User: A lone tryptophan sits in a helix at this site, among many charged residues. The target is a homeobox domain-containing protein from Bilateria, and the binder is an antibody Fv.

Target: MGRNQKRKRRHRTIFTEEQLEQLEATFEKTHYPDVMLREELALKVDLKEERVEVWFKNRRAKWRKQKREQQEATKRAAAAAAAASADRAMRDREEKARRKIARSKKSITETS

Starting antibody: VH: DVQLQESGPSLVKPSQTLSLTCSVTGDSISINFWSWIRKFPGNRLEYMGYVGYDEITDYNPSLKSRISITRDTSKNQYYLDLNSVTTEDTATYYCANELLRYWGQGTLVTVSA VL: DIVLTQSPATLSVTPGNSVSLSCRASQSVYKMLHWYQQKSHESPRLLIKFASTLLSGIPSRFSGSGSGTDFTLSINSVETEDFGMYFCQQDFGDPDTFGGGTKLEIK

Structure prediction before any mutation:
Amino acid sequence: MGRNQKRKRRHRTIFTEEQLEQLEATFEKTHYPDVMLREELALKVDLKEERVEVWFKNRRAKWRKQKREQQEATKRAAAAAAAASADRAMRDREEKARRKIARSKKSITETS
Amino acid sequence: DVQLQESGPSLVKPSQTLSLTCSVTGDSISINFWSWIRKFPGNRLEYMGYVGYDEITDYNPSLKSRISITRDTSKNQYYLDLNSVTTEDTATYYCANELLRYWGQGTLVTVSA
Amino acid sequence: DIVLTQSPATLSVTPGNSVSLSCRASQSVYKMLHWYQQKSHESPRLLIKFASTLLSGIPSRFSGSGSGTDFTLSINSVETEDFGMYFCQQDFGDPDTFGGGTKLEIK
Repeated sequence: MGRNQKRKRRHRTIFTEEQLEQLEATFEKTHYPDVMLREELALKVDLKEERVEVWFKNRRAKWRKQKREQQEATKRAAAAAAAASADRAMRDREEKARRKIARSKKSITETS
Repeated sequence: DVQLQESGPSLVKPSQTLSLTCSVTGDSISINFWSWIRKFPGNRLEYMGYVGYDEITDYNPSLKSRISITRDTSKNQYYLDLNSVTTEDTATYYCANELLRYWGQGTLVTVSA
Repeated sequence: DIVLTQSPATLSVTPGNSVSLSCRASQSVYKMLHWYQQKSHESPRLLIKFASTLLSGIPSRFSGSGSGTDFTLSINSVETEDFGMYFCQQDFGDPDTFGGGTKLEIK
């Protein structure tokens, strides 16, 4: 009756939530644990070392996919910003020509 | 001991879908990751992808638009579907566990008109 | 893709002699490099994981070394059952890739 609730949560998962917490904490420190760290972690979470290897391999694949998706989103955002900046530059080109000289003088007088 | 066995057709026509089954004994498919690898004529090996315990998949980008790896835990089987095949997909196909420690015996699939 | 280049392509050896097989990666894979043996009409068999960790049941005459881009599989005192193909594989990059293999054959 004082059962650990992790035993009842997901009969389909191969890792308890406590095991996952430890595995994730280690992943934040290194994505590529060496043999000693894998064996230490396996003992700590009561898993075979091979299951620790499996977890890290899958976790790296998820991280790479997430990183790739973030890089694509950043690339799209940068392209959109460049396009918007180019459009503003074309419209403002003639209007701001007269005032640019005064502002460049201020930047020349800065020291340090 | 974990044993894996591929099954499916040995001949597929171009433009069709190559469909293979891997039957696993000695372990539950629901608790691990399961891979497909192929060996071309000339001994070149290619990692195709895997399906994981929460049906998470990760596919070789060169195959991403054509490949599907699925599983059926009630039959303890997982599957490869490779769409729109050409003669260049002629290879021996292997199923294996995620660490590539246990492999099936391999099945030759020829793509020919 | 990370390219693994294995050399030599073919290595002829008299049983009892020792050999070394090379695998070179196009970029660092750290220690995420694994070695397989494949004999004729058989499936690949994992020998060494993470560059140097020998799997249980593999004879101690096999050993692996290296990190980064240069890796070596060594077989001390080759036996007749050792002839066949040897492949390296990396799983650091996406996708996993294999080397082209080294054929170990009797001299």

How should I read the results?

Advisor: Every structure and outcome here is computed, not measured. Numbering is sequential along each chain. Antibody residues are labelled heavy or light, and all others belong to the target.

User: What does heavy Tyr53 to Pro, in CDR-H2, do?

Advisor: It is predicted to be damaging, so the starting design remains the current lead. The tyrosine rests against target Ile14 and Phe15, whereas the proline variant cannot be placed reliably. Losing the ring or constraining the loop could be responsible.

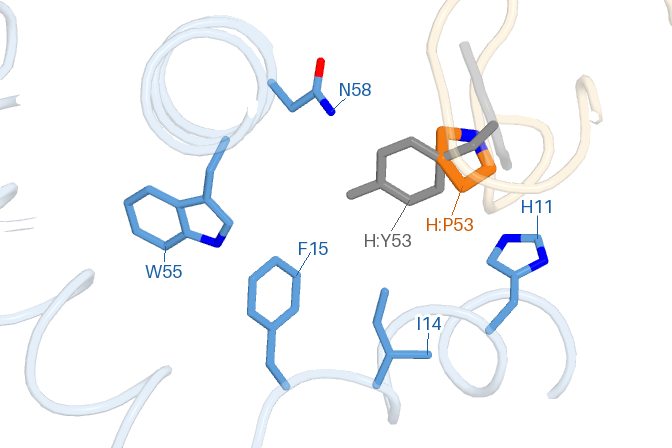
Heavy Tyr53 to Pro, with the old side chain gray, the new one orange, and target residues including Ile14 and Phe15 blue. Only one of the repeated predictions is pictured each time, with dashes for its possible hydrogen bonds; the description keeps to bonds found in a majority of the models.

User: And light Tyr30 to Leu, in CDR-L1?

Advisor: This mutation is predicted to be strongly advantageous and enters the current lead. Tyrosine makes no lasting contact here, but leucine lies against target Tyr32, suggesting that a smaller hydrophobic group fits better beside that ring. Elsewhere, heavy Glu98 gains a salt bridge to Arg51, and heavy Phe33 leaves Asn58.

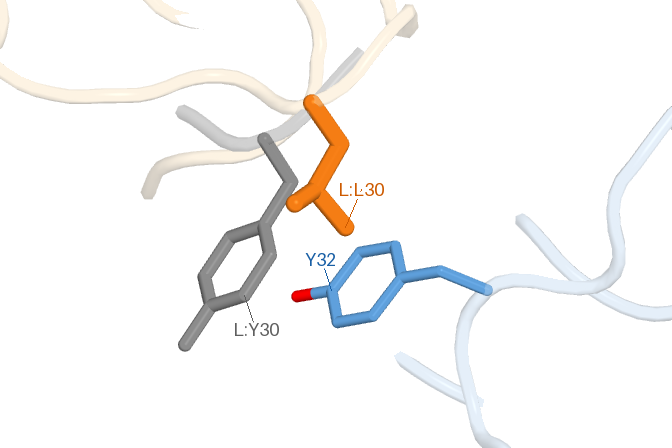
Light Tyr30 to Leu, with target Tyr32.

User: What about heavy Leu99 to Glu, in CDR-H3?

Advisor: It is predicted to be severely damaging and is dropped. Leucine sits against target Glu53, and with glutamate no dependable binding arrangement emerges. A negative charge is probably unwelcome so near Glu53 and Glu50.

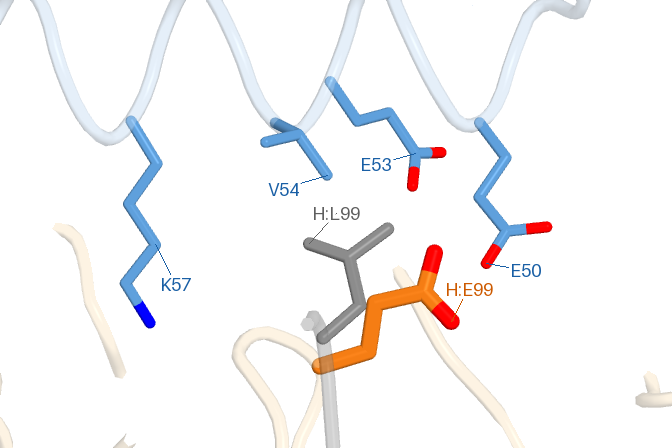
Heavy Leu99 to Glu, with target Glu50, Glu53, Val54 and Lys57.

User: How does light Lys49 to Arg in the framework fare alongside light Phe92 to Leu and light Asp96 to Asn in CDR-L3?

Advisor: The combination is predicted to be severely damaging, so the current lead stands. Beforehand, light Lys49 forms salt bridges with target Glu49 and Glu53, light Phe92 holds Tyr32, and light Asp96 pairs with Lys57. Afterwards, the antibody's placement is uncertain. Neutralizing a partner of Lys57 is a plausible cost, but this trial cannot separate the mutations.

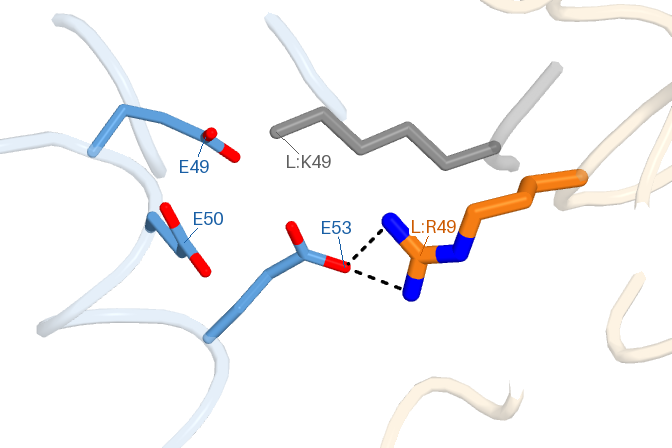
Light Lys49 to Arg, with target Glu49, Glu50 and Glu53.

User: What follows from heavy Tyr53 to Val and heavy Ile56 to Val, both in CDR-H2, with light Phe92 to Asn?

Advisor: This set is predicted to be highly damaging and is discarded. Heavy Val53 only grazes target Thr13 instead of covering Ile14 and Phe15, and heavy Val56 loses Lys62. Light Asn92 still meets Tyr32. The antibody also shifts, losing salt bridges to Arg51 and Arg64. The shorter valines may fill the interface poorly, though the asparagine may share the blame.

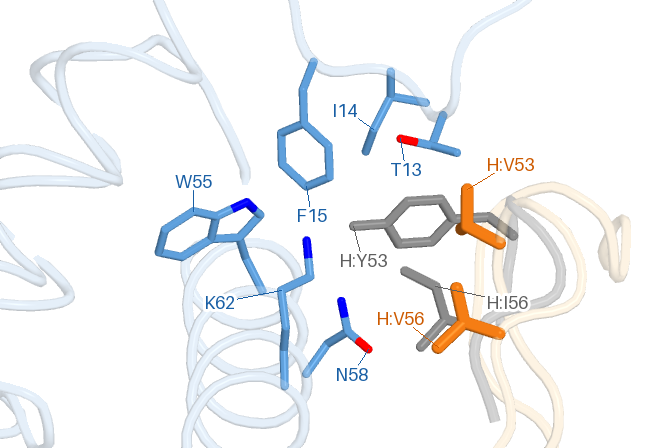
Heavy Tyr53 to Val and heavy Ile56 to Val, with target Thr13, Ile14, Phe15 and Lys62.

User: How about heavy Ile29 to Lys and heavy Asn32 to Asp, in CDR-H1, with heavy Ile56 to Leu?

Advisor: Together they are predicted to be advantageous, and all join the current lead. Heavy Lys29 reaches target Arg51, where isoleucine has no stable contact, and heavy Leu56 covers Ala61 as well as Lys62. Heavy Asp32 gives up a hydrogen bond to Arg51, and heavy Arg101 loses its salt bridge to Glu50, but heavy Ile31 gains packing against Phe15, Arg51 and Val54. Broader packing may outweigh the losses, although no single mutation can take the credit.

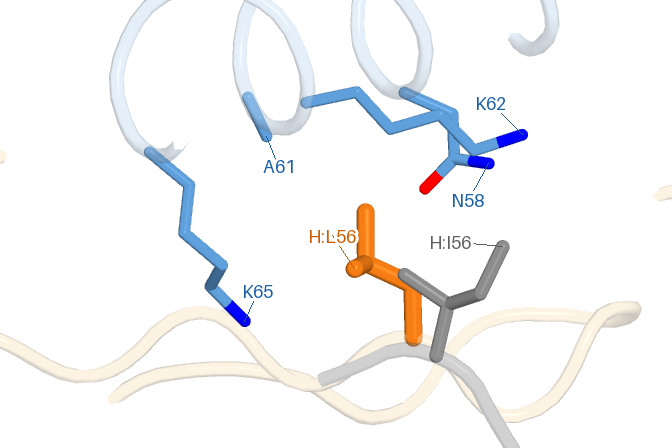
Heavy Ile56 to Leu, with target Asn58, Ala61, Lys62 and Lys65.

User: What does light Phe92 to Asn do alone?

Advisor: It is predicted to be damaging, so phenylalanine stays. Asparagine retains the packing and backbone hydrogen bond with target Tyr32, and even adds hydrogen bonds to Tyr32 and Arg64. The contacts do not explain the decline.

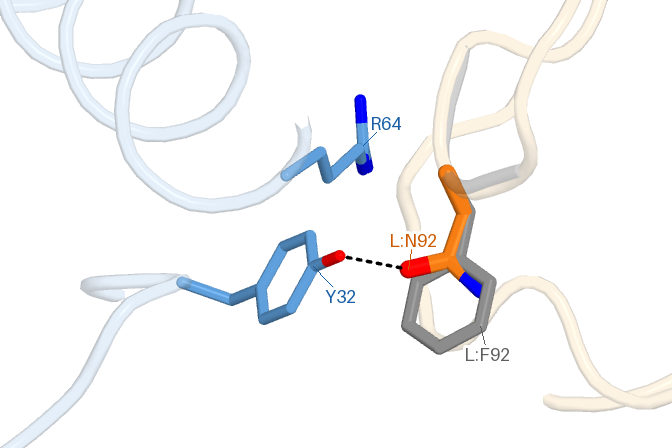
Light Phe92 to Asn, with target Tyr32 and Arg64.

User: And heavy Glu98 to Tyr with heavy Leu99 to Gln, in CDR-H3?

Advisor: The pair is predicted to be damaging and is not kept. Heavy Tyr98 trades the salt bridge with target Arg51 for contacts with Lys57 and Asn58. Heavy Gln99 keeps Val54 and hydrogen bonds to the Glu50 backbone, but leaves Glu53. The new contacts apparently fail to repay the lost charge pairing and nonpolar surface.

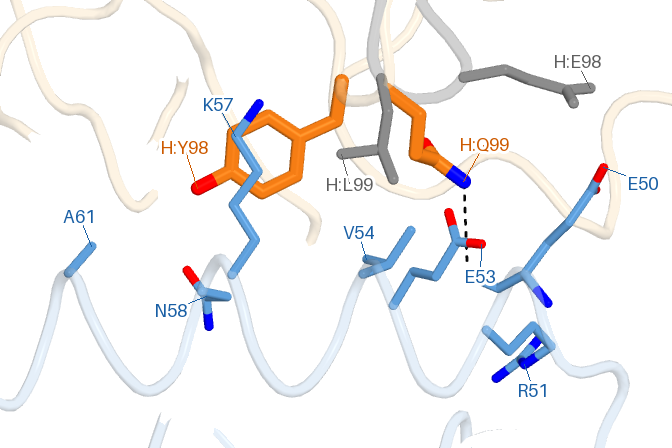
Heavy Glu98 to Tyr and heavy Leu99 to Gln, with target Glu50, Arg51, Val54 and Lys57.

User: What about light Phe92 to Tyr?

Advisor: Tyrosine is predicted to be tolerated, leaving the current lead unchanged. It preserves the packing and backbone hydrogen bond at target Tyr32 and adds a backbone hydrogen bond to Arg64. Either aromatic ring seems to serve.

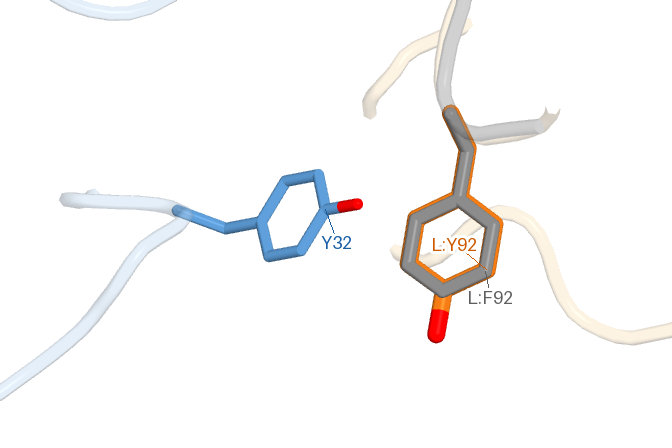
Light Phe92 to Tyr, with target Tyr32.

User: How does heavy Ser30 to Thr, in CDR-H1, fare?

Advisor: It is predicted to be neutral and is not carried forward. Both side chains merely brush target Ile14, so the extra methyl probably has little to engage. Heavy Leu56 loses Ala61 without evident cost.

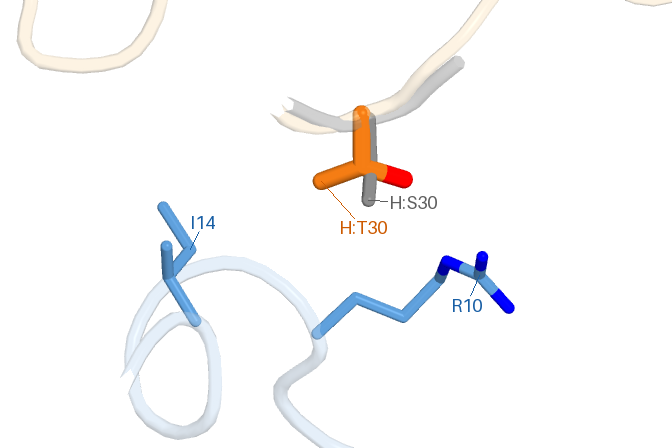
Heavy Ser30 to Thr, with target Arg10 and Ile14.

User: What happens with heavy Leu56 to Asn and heavy Thr57 to Ile, in CDR-H2?

Advisor: They are predicted to be tolerated, without displacing the current lead. Heavy Asn56 stays against target Lys62 and exchanges packing on Ala61 for hydrogen bonds to Asn58 and Lys65. Heavy Ile57 preserves a backbone hydrogen bond to Lys65. Heavy Tyr50 picks up Ala61, which may help balance the exchange.

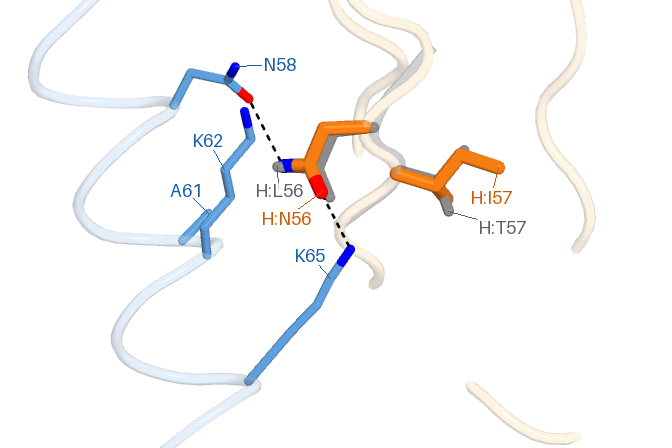
Heavy Leu56 to Asn and heavy Thr57 to Ile, with target Asn58, Ala61, Lys62 and Lys65.

User: And heavy Phe33 to Leu in CDR-H1, with light Val29 to Ile in CDR-L1?

Advisor: This pair is predicted to be advantageous, and both enter the current lead. Heavy Leu33 meets target Val54, Lys57 and Asn58, just as phenylalanine does, while light position 29 has no persistent contact either way. Heavy Tyr50 gains packing against Asn58. The smaller leucine might let its neighbors settle closer, but a contribution from the light chain cannot be excluded.

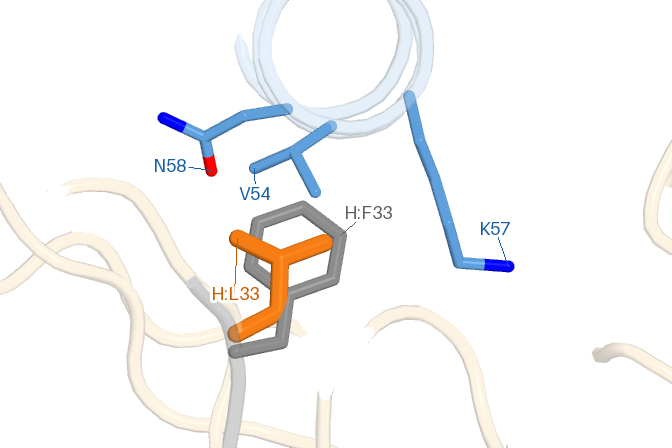
Heavy Phe33 to Leu, with target Val54, Lys57 and Asn58.

User: What about heavy Ser30 to Tyr with light Lys49 to Asn?

Advisor: The combination is predicted to be tolerated but is not adopted. Heavy Tyr30 loses a faint contact with target Ile14. Light Asn49 gives up the salt bridges to Glu49 and Glu53 and only skims the latter, suggesting that those bridges are dispensable here.

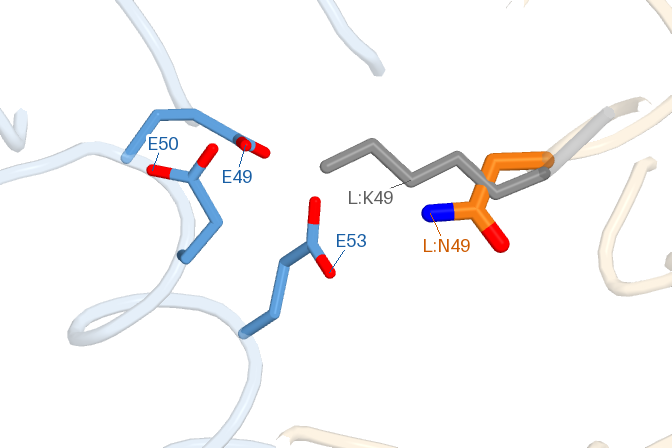
Light Lys49 to Asn, with target Glu49, Glu50 and Glu53.

User: How do heavy Lys29 to Glu and light Phe92 to Val fare?

Advisor: Their joint effect is predicted to be neutral, so the current lead holds. Heavy Glu29 stays against target Arg51 and adds a salt bridge to Lys48. Light Val92 keeps the Tyr32 packing without the backbone hydrogen bond, and light Asp94 loses its bridge to Arg68. Gains and losses may cancel.

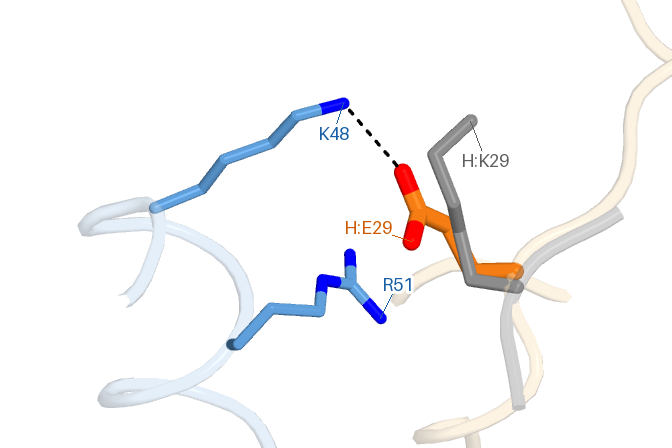
Heavy Lys29 to Glu, with target Lys48 and Arg51.

User: What does heavy Asp54 to Asn, in CDR-H2, do?

Advisor: It is predicted to be tolerated, with no gain, so aspartate stays. The hydrogen bond to target Asn58 survives while the salt bridge to Lys62 disappears, implying that this charge is optional.

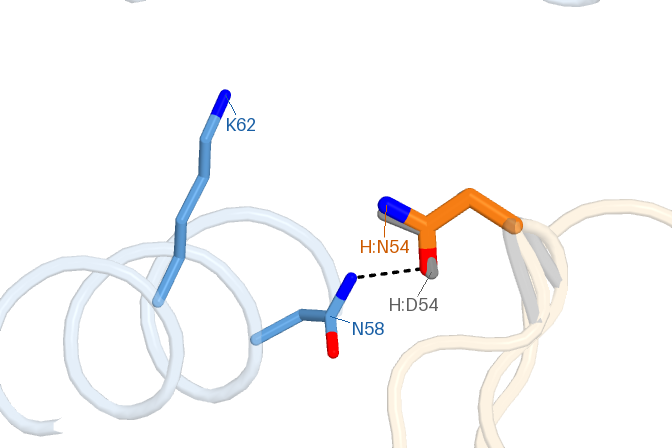
Heavy Asp54 to Asn, with target Asn58 and Lys62.

User: And light Asp94 to Glu, in CDR-L3?

Advisor: The longer acid is predicted to be tolerated and is not taken up. It still lies against target Arg64 and pairs with Arg68, which seems to suffice despite the lost salt bridge to Arg64.

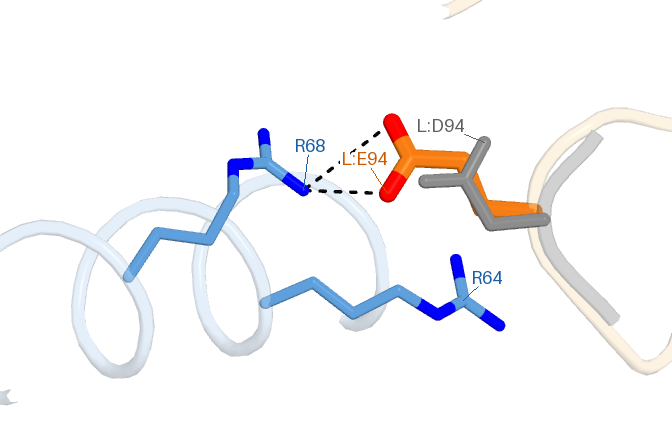
Light Asp94 to Glu, with target Arg64 and Arg68.

User: Which design is best overall?

Advisor: The current lead, carrying heavy Ile29 to Lys, Asn32 to Asp, Phe33 to Leu and Ile56 to Leu, plus light Val29 to Ile and Tyr30 to Leu. It is predicted to be far better than the start, and its interface is modelled with confidence.

Final antibody: VH: DVQLQESGPSLVKPSQTLSLTCSVTGDSKSIDLWSWIRKFPGNRLEYMGYVGYDELTDYNPSLKSRISITRDTSKNQYYLDLNSVTTEDTATYYCANELLRYWGQGTLVTVSA VL: DIVLTQSPATLSVTPGNSVSLSCRASQSILKMLHWYQQKSHESPRLLIKFASTLLSGIPSRFSGSGSGTDFTLSINSVETEDFGMYFCQQDFGDPDTFGGGTKLEIK

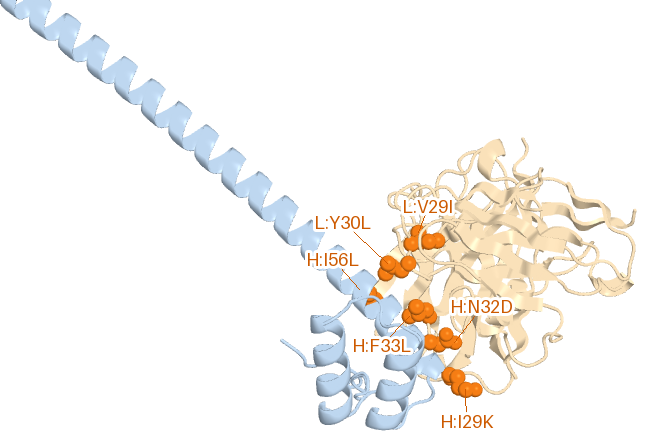
The whole final complex, with the target pale blue, the antibody pale orange, and side chains that differ from the start as orange spheres.

User: What does this target want from a binder?

Advisor: The predictions favor hydrophobic packing bordered by complementary charges. Around target Tyr32, they favor light Leu30, beside light Met32 and an aromatic residue at light 92, where valine also passes in combination. Across Ile14, Phe15 and the helix around Val54, the favored design uses heavy Ile31, Tyr53, Leu33 and Leu99. Heavy 56 reaches Lys62 with either leucine or asparagine.

Acids meet the target's basic residues: heavy Glu98 at Arg51, light Asp91 and Asp96 at Lys57, and either acid at light 94 near Arg68, though none of these charges is removed on its own. Charge appears more negotiable at heavy 29, heavy 54 and light 49.

The predictions disfavor proline at heavy 53, glutamate at heavy 99 and asparagine at light 92, as well as the combinations that put valines at heavy 53 and 56 or remove the acid at heavy 98 or light 96. Extra hydrogen bonds alone do not signal better predicted binding.